Nanobody mutations against a bacterial 5-hydroxyisourate hydrolase

The target was a bacterial 5-hydroxyisourate hydrolase, with the sequence MISTHVLDVSIGRPAPGMRVTASRVEDTRRSTIAADVTDSEGRVRELVPDMALVGGGVFELTFETGTYFSARGVTHFHPRVTVTIEVADPSQHYHVPVLVSPFGYTTYRGS

The starting nanobody, numbered sequentially along its chain, was QVQLVESGGGSVQAGGSLRLSCAASGKTSGIDFYGWFRQAPGKEREGVAALALKNGETYYADSVKGRFTVSLDNAKNTVYLQMNSLKPEDTALYYCAAMRLPLGSDDPEKTEIYWGQGTQVTVSA

Modelled complex:
């Protein structure tokens, strides 16, 4: 299962209402396998359920950061942020936090 | 709402074959994935096979790859799991599942998953 948490570090607060999609990547093909929106705490607790991870492989998480900042009247550089991860063991929980600012971002594997 | 009803479980000797069926009914036109899961006594439920309806791609757990095949009969709204070269380790309660993505006007606000009741598969040595 994949979960995420988005923090807007420009204001030191969660980033609610951000659209997040997940895609399976095979060679040059991408297939959307999940979509959700961050809650009031900036979280998607179950973004990608176990069914969508069967077989493992490479996945992309896309965060619509540009739409988020535009709705707030904030000048920004990234139209969206895409994080590529590898799922070797589909039975594990993968937490993928993103720290977003108007002109940068950081991501890592949380727990 | 989507309802899933599994059938085709039973007992078979090692090396044998079984075909599981999962009849889907209700609002099936918006389903994006079908999948098969299994749970053995004292173990966590694990994903076995998945079928992506948009592009027809199939995915398998390493433990069943090359032995199991997932397929869909659109006319019957029925998902199959063909299980060949069965092993005692394949003994489990097998569940059908369906997933709907929030991608259209009729879709839910977030990903939804529907589960069947399960069908027992027992493989004897």
């Amino acid at each position: 299962m994949i979960s995420t948490h988005v923090l807007d570090v420009s204001i030191g607060r969660p980033a609610p209402g951000m659209r997040v999609t997940a895609s399976r990547v095979e060679d040059t093909r991408r297939s959307t396998i999940a979509a959700d929106v961050t809650d009031s705490e900036g979280r998607v607790r179950e973004l990608v359920p176990d069914m969508a991870l069967v077989g493992g492989g490479v996945f992309e998480l896309t965060f619509e950061t540009g739409t988020y900042f535009s709705a707030r009247g904030v000048t920004h550089f990234h139209p969206r942020v895409t994080v590529t991860i590898e799922v070797a063991d589909p039975s594990q929980h993968y937490h993928v936090p993103v720290l977003v600012s108007p002109f940068g971002y950081t991501t890592y594997r949380g727990s | 709402q989507v309802q899933l009803v599994e059938s085709g479980g039973g007992s078979v000797q090692a090396g044998g074959s079984l075909r599981l069926s999962c009849a889907a009914s209700g609002k099936t036109s918006g389903i994006d994935f079908y999948g098969w899961f299994r749970q053995a006594p004292g173990k966590e439920r694990e994903g076995v096979a998945a079928l992506a309806l948009k592009n027809g791609e199939t995915y398998y757990a390493d433990s069943v790859k090359g032995r199991f095949t997932v397929s869909l009969d659109n006319a019957k709204n029925t998902v199959y799991l063909q299980m060949n070269s069965l092993k005692p380790e394949d003994t489990a309660l097998y569940y059908c599942a369906a997933m709907r993505l929030p991608l259209g006007s009729d879709d839910p606000e977030k990903t939804e998953i529907y589960w069947g009741q399960g069908t027992q598969v027992t493989v004897s040595a």

Every structure and binding effect described here is a computational prediction, not a measurement.

Trial 1, A50L, was a predicted setback. In the binder's CDR2, Ala50 had rested against the target's Val54, and with leucine there the complex could not be placed reliably. The larger side chain probably did not fit this close hydrophobic contact.

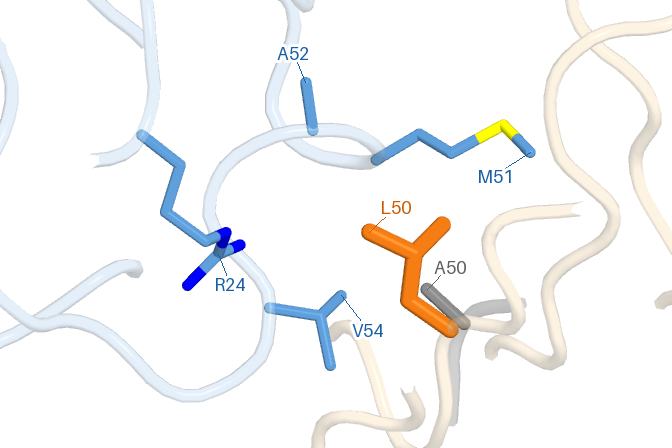
A50L near target Arg24, Met51, Ala52 and Val54, with the old side chain gray, the new one orange and target residues blue. Here and below, any dashes link polar atoms that lie close in one sampled model; the description keeps to bonds found in a majority of the models.

In trial 2, Y59N with T111A lowered affinity in silico. The binder's Tyr59, in CDR2, had lain across target Arg24, Glu26 and Val54, while Thr111 in CDR3 only grazed target Ala34, Ala35 and Pro49. The variant's pose was uncertain. Losing the broad aromatic ring was a plausible cause, though the pair was not separated.

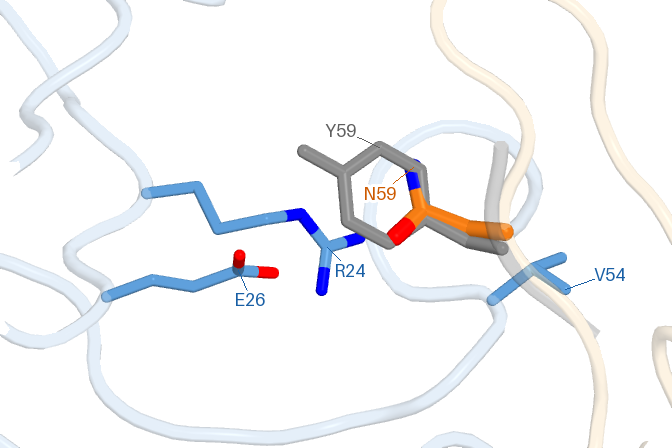
Y59N with target Arg24, Glu26 and Val54.

The predicted outcome of trial 3, E57G, was a large loss against the working design. The binder's Glu57, in CDR2, had packed and formed a salt bridge with target Arg29, despite sitting near the like-charged target Glu26. Glycine gave no dependable pose, suggesting that relieving the repulsion could not make up for having no side chain against the arginine.

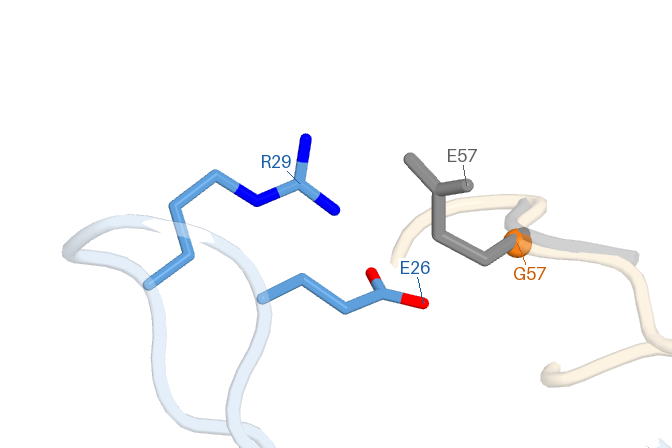
E57G laid onto the earlier pose, with target Glu26 and Arg29.

N55G and E57L, placed in the working design for trial 4, shifted predicted binding unfavorably. These CDR2 mutations removed the side chain of binder Asn55, which had hydrogen-bonded to target Ser31, and the charge that paired with target Arg29. No clear binding mode emerged, and either loss could have mattered.

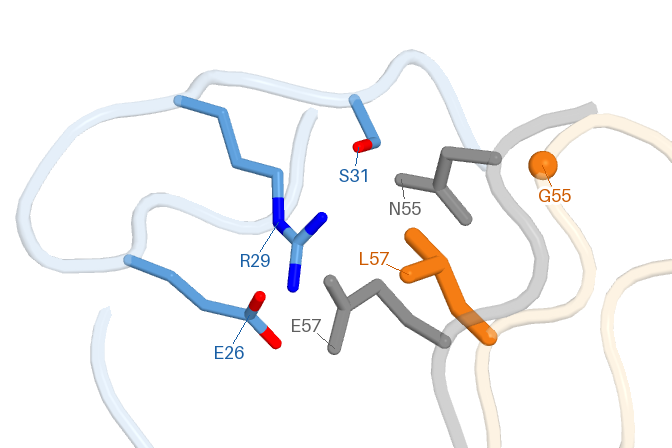
N55G and E57L with target Glu26, Arg29 and Ser31.

As a result of Y59W and L101V in trial 5, computed affinity decreased. Tryptophan put a bulkier ring where the binder met target Arg24, Glu26 and Val54, and valine shortened a CDR3 side chain that had touched target Ile33 and Ala34. With the pose unresolved, crowding at one site could not be distinguished from a gap at the other.

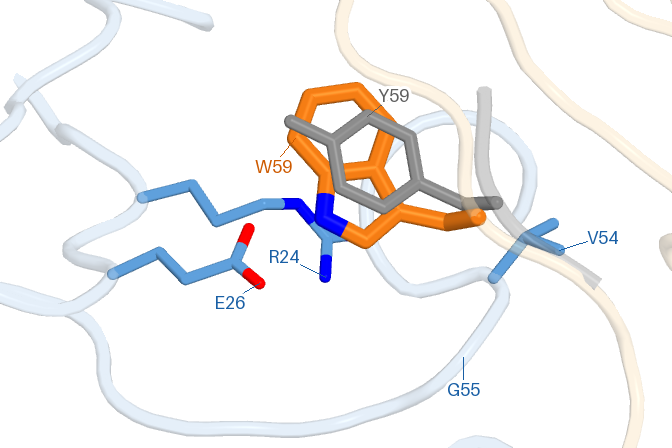
Y59W with target Arg24, Glu26, Val54 and Gly55.

With F33D and T111I in trial 6, the complex was expected to form far less readily. The binder's Phe33, in CDR1, had packed against target Ile33, whereas Thr111 was only marginally involved. The variant had no trustworthy pose. A charge in place of a hydrophobic contact seemed the likelier problem, but isoleucine may have contributed.

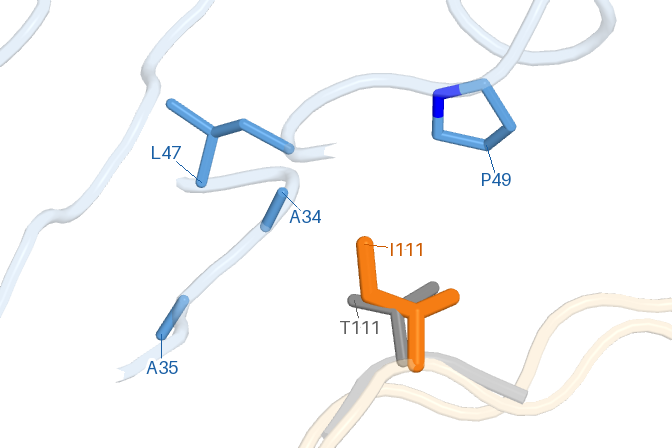
T111I with target Ala34, Ala35, Leu47 and Pro49.

Trial 7, Y34R with A98R, amounted to a predicted setback. The binder's Tyr34 in CDR1 and Ala98 in CDR3 had each just brushed target Met51, and the model could not settle on a complex. Long, charged side chains may have suited neither the methionine nor the nanobody's own packing.

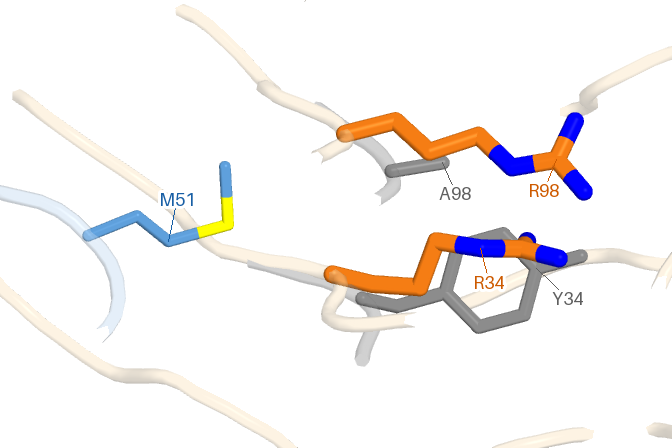
Y34R and A98R with target Met51.

In silico, A98K in trial 8 lowered affinity sharply and left the pose in doubt. Since the binder's Ala98 had hardly reached target Met51, lost contacts did not explain this. The position may have lacked room for a long, charged residue.

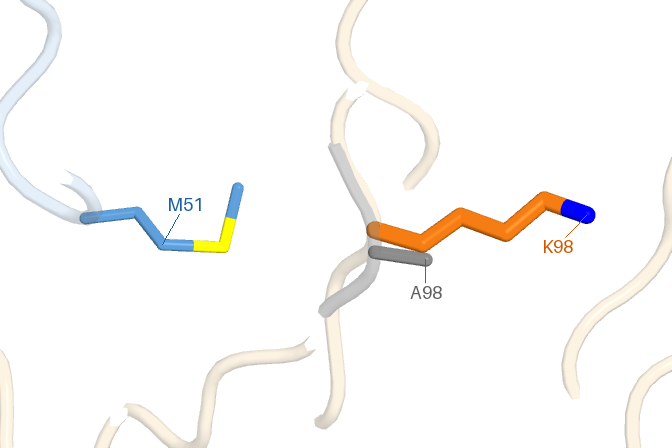
A98K with target Met51.

For F33V and E109H in trial 9, the computed outcome was a large loss. Valine replaced the binder ring that lay against target Ile33, and histidine replaced a CDR3 glutamate at the fringe of target Asp36. No reliable pose remained. Together with trial 6, this hinted that the phenylalanine mattered, although neither trial changed it alone.

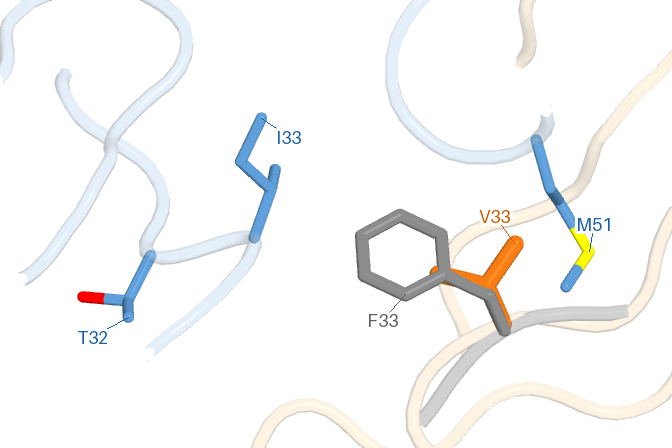
F33V laid onto the earlier pose, with target Thr32, Ile33 and Met51.

In trial 10, E109S and K110R left predicted binding about where it was. In the binder's CDR3, Glu109 had skimmed target Asp36 and Lys110 had packed against it. Neither replacement held a consistent contact, suggesting that these side chains contributed little. The pair was not kept.

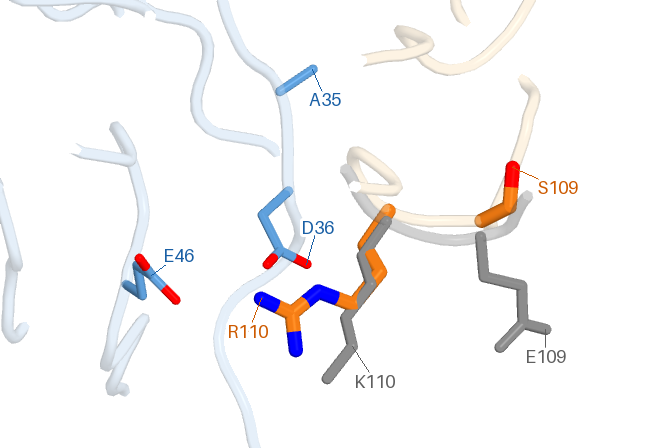
E109S and K110R with target Ala35, Asp36 and Glu46.

Following G35F in trial 11, computed affinity fell steeply. The binder's Gly35, in CDR1, had been in faint contact with target Met51, and the variant could not be positioned with confidence. A phenyl ring probably filled space needed by the methionine or by neighboring binder residues.

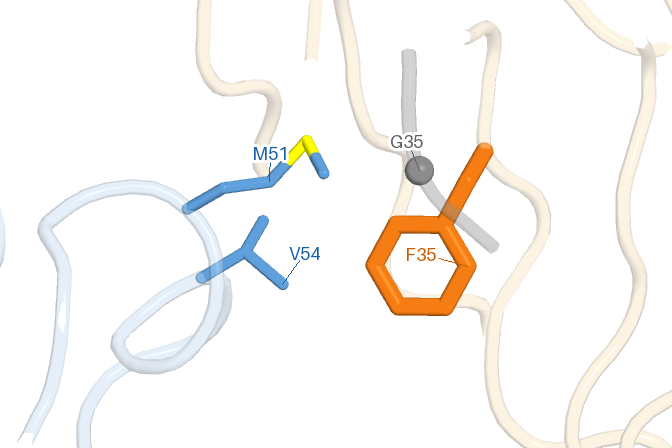
G35F with target Met51 and Val54.

With M99V in trial 12, the complex was predicted to form more readily. In the binder's CDR3, Met99 had touched target Pro49, Met51 and Ala52, while valine touched only Met51. Binder Phe33 now reached target Ala52, and binder Leu101 traded target Ile33 for Pro49. Binder Ala97 and Pro102 lost their contacts with target Met51 and Ala35, respectively. The shorter, stiffer side chain may have let its neighbors settle better, since the gain did not come from more extensive contact. M99V entered the working design.

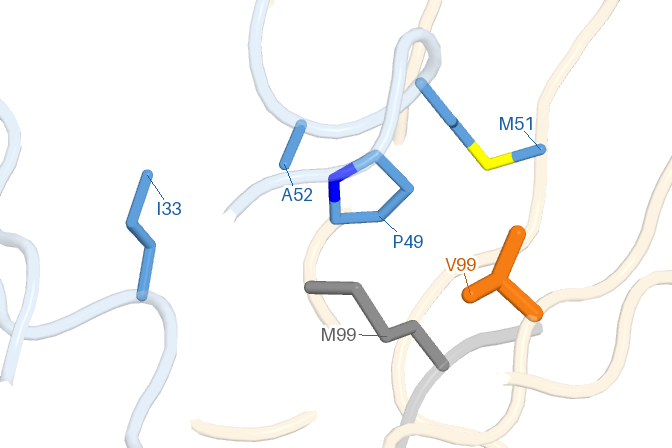
M99V with target Ile33, Pro49, Met51 and Ala52.

Trial 13, Y34P with Y59F, was a major predicted setback, with no convincing pose. The binder's Tyr34 had only grazed target Met51, and Tyr59 had packed against target Arg24 and Val54. Proline could have distorted the backbone beside binder Phe33, while phenylalanine kept the ring at 59 but lacked its hydroxyl. Their effects could not be separated.

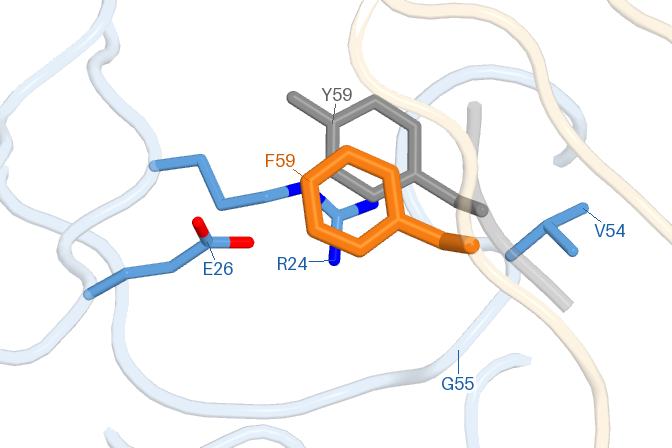
Y59F laid onto the earlier pose, with target Arg24, Glu26, Val54 and Gly55.

In trial 14, L101I with T111N raised affinity in silico. The binder's Ile101 kept leucine's contacts with target Ala34 and Pro49. Thr111 had simply rested against target Glu46 and Pro49, whereas Asn111 hydrogen-bonded to both the side chain and backbone of Glu46. Binder Leu103 also gained packing with target Ala34, and binder Lys110 touched target Asp36 and hydrogen-bonded to the backbone of target Ala35. An amide suits an acidic partner, making asparagine a plausible source of the gain, though it was not tested alone. Both mutations were carried forward.

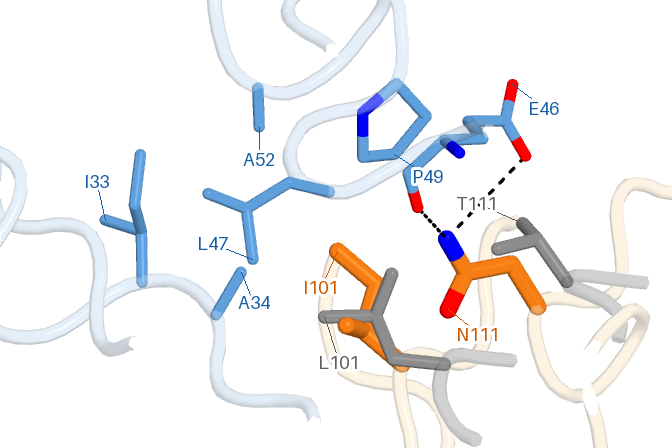
L101I and T111N with target Ile33, Ala34, Glu46, Leu47, Pro49 and Ala52.

The predicted outcome for D107V in trial 15 was a gain over the working design. The binder's Asp107, in CDR3, had made no lasting contact, and valine only brushed target Asp36 and Val37. Nearby, binder Pro108 came to lie against target Val37 and Asp39, and the backbone of binder Ser105 hydrogen-bonded to target Arg19, while binder Lys110 lost its recent contacts. Removing a negative charge may have let the loop approach this acidic stretch. The mutation was retained.

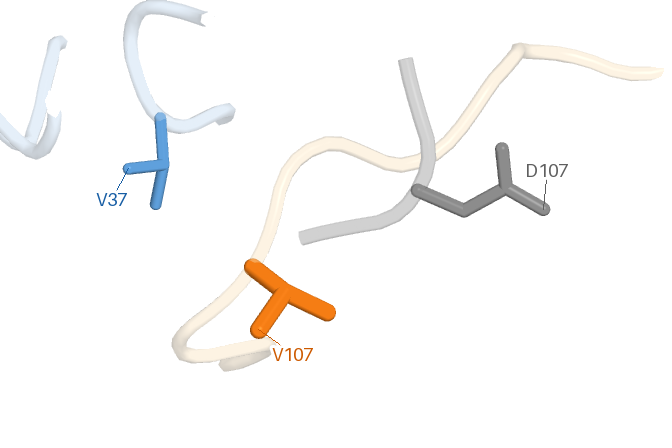
D107V with target Val37, the old binder laid onto the new pose.

Y34M and N55D, introduced in trial 16, left computed binding essentially unchanged. Before and after, binder position 34 made only glancing contact with target Met51, as did position 55 with target Ser31. Binder Glu57 added packing with target Arg29, and binder Val99 with target Pro49, to no evident benefit. Neither mutation was adopted.

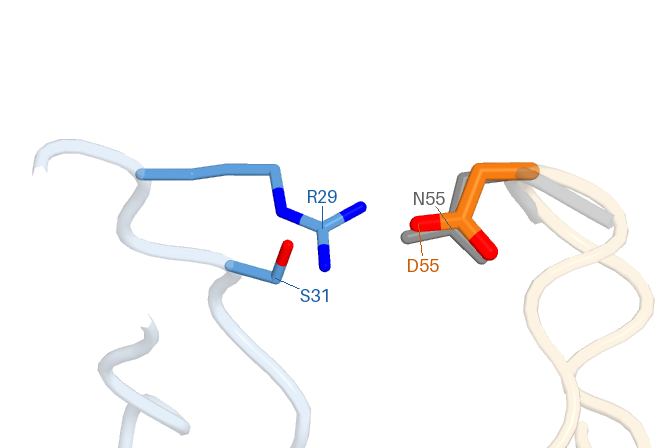
N55D with target Arg29 and Ser31.

As a result of E57Y and I113T in trial 17, predicted affinity increased. The binder's Tyr57 gave up the salt bridge but packed against target Arg29, and it removed the like charge near target Glu26, which now hydrogen-bonded to binder Tyr59. An aromatic face can lie along an arginine in a way that glycine and leucine cannot, which could explain the contrast with trials 3 and 4. Binder position 113, in CDR3, had no stable target contact as either residue, but an indirect effect could not be excluded. Both mutations joined the working design.

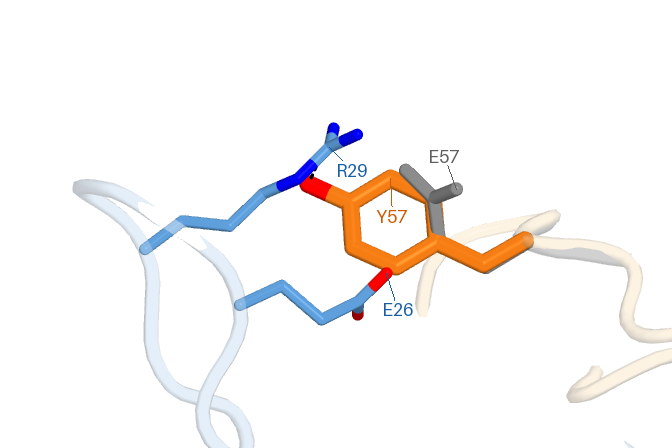
E57Y with target Glu26 and Arg29.

With Y34F in trial 18, the complex was expected to form about as readily as before. Either ring at this binder position scarcely reached target Met51, so the hydroxyl appeared dispensable. Tyrosine stayed.

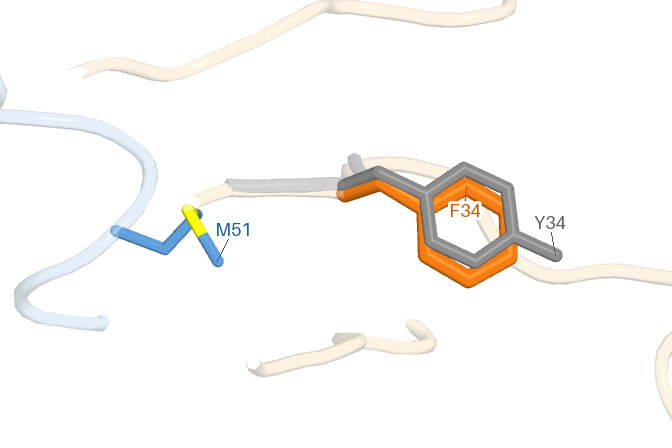
Y34F with target Met51.

The best design carried E57Y, M99V, L101I, D107V, T111N and I113T. It was predicted to bind far better than the starting nanobody, with a confidently modelled interface, and its sequence was QVQLVESGGGSVQAGGSLRLSCAASGKTSGIDFYGWFRQAPGKEREGVAALALKNGYTYYADSVKGRFTVSLDNAKNTVYLQMNSLKPEDTALYYCAAVRIPLGSDVPEKNETYWGQGTQVTVSA

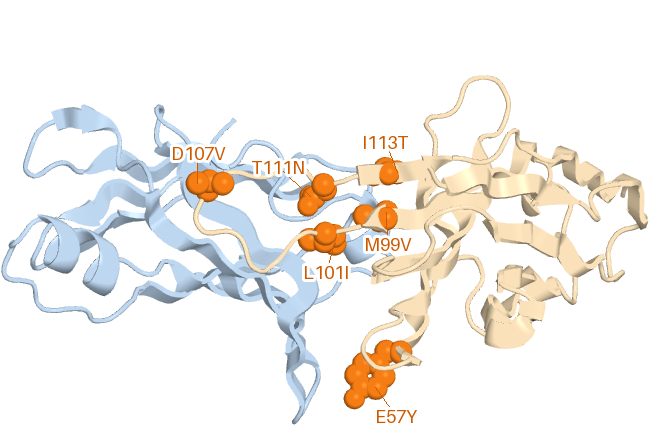
The final complex, with the target pale blue, the binder pale orange and side chains that differ from the start as orange spheres.

Overall, the predictions favored a close hydrophobic fit around target Pro49, Met51, Ala52 and Val54. The binder supplied it through aromatic Phe33 and Phe37, small Ala50, and branched Val99 and Ile101, with Ile101 and Leu103 also covering target Ala34. Alongside, they favored tyrosine at binder 57 against target Arg29, and tyrosine at 59 to span target Arg24 and Val54 and hydrogen-bond to Glu26. Toward the target's acidic residues, they favored an amide at binder 111 for Glu46 and an uncharged residue at 107. That loop ended with binder Pro108 against target Val37 and Asp39, and with backbone hydrogen bonds from binder Leu103 and Glu109 to target Arg19 and Asp36, respectively.

The predictions disfavored bulk at binder positions 35 and 50, lysine at 98 and glycine at 57. Replacing binder Phe33 or Tyr59 also looked costly, though only paired mutations tested them. Binder positions 34, 55, 109 and 110 tolerated some substitutions without a predicted gain.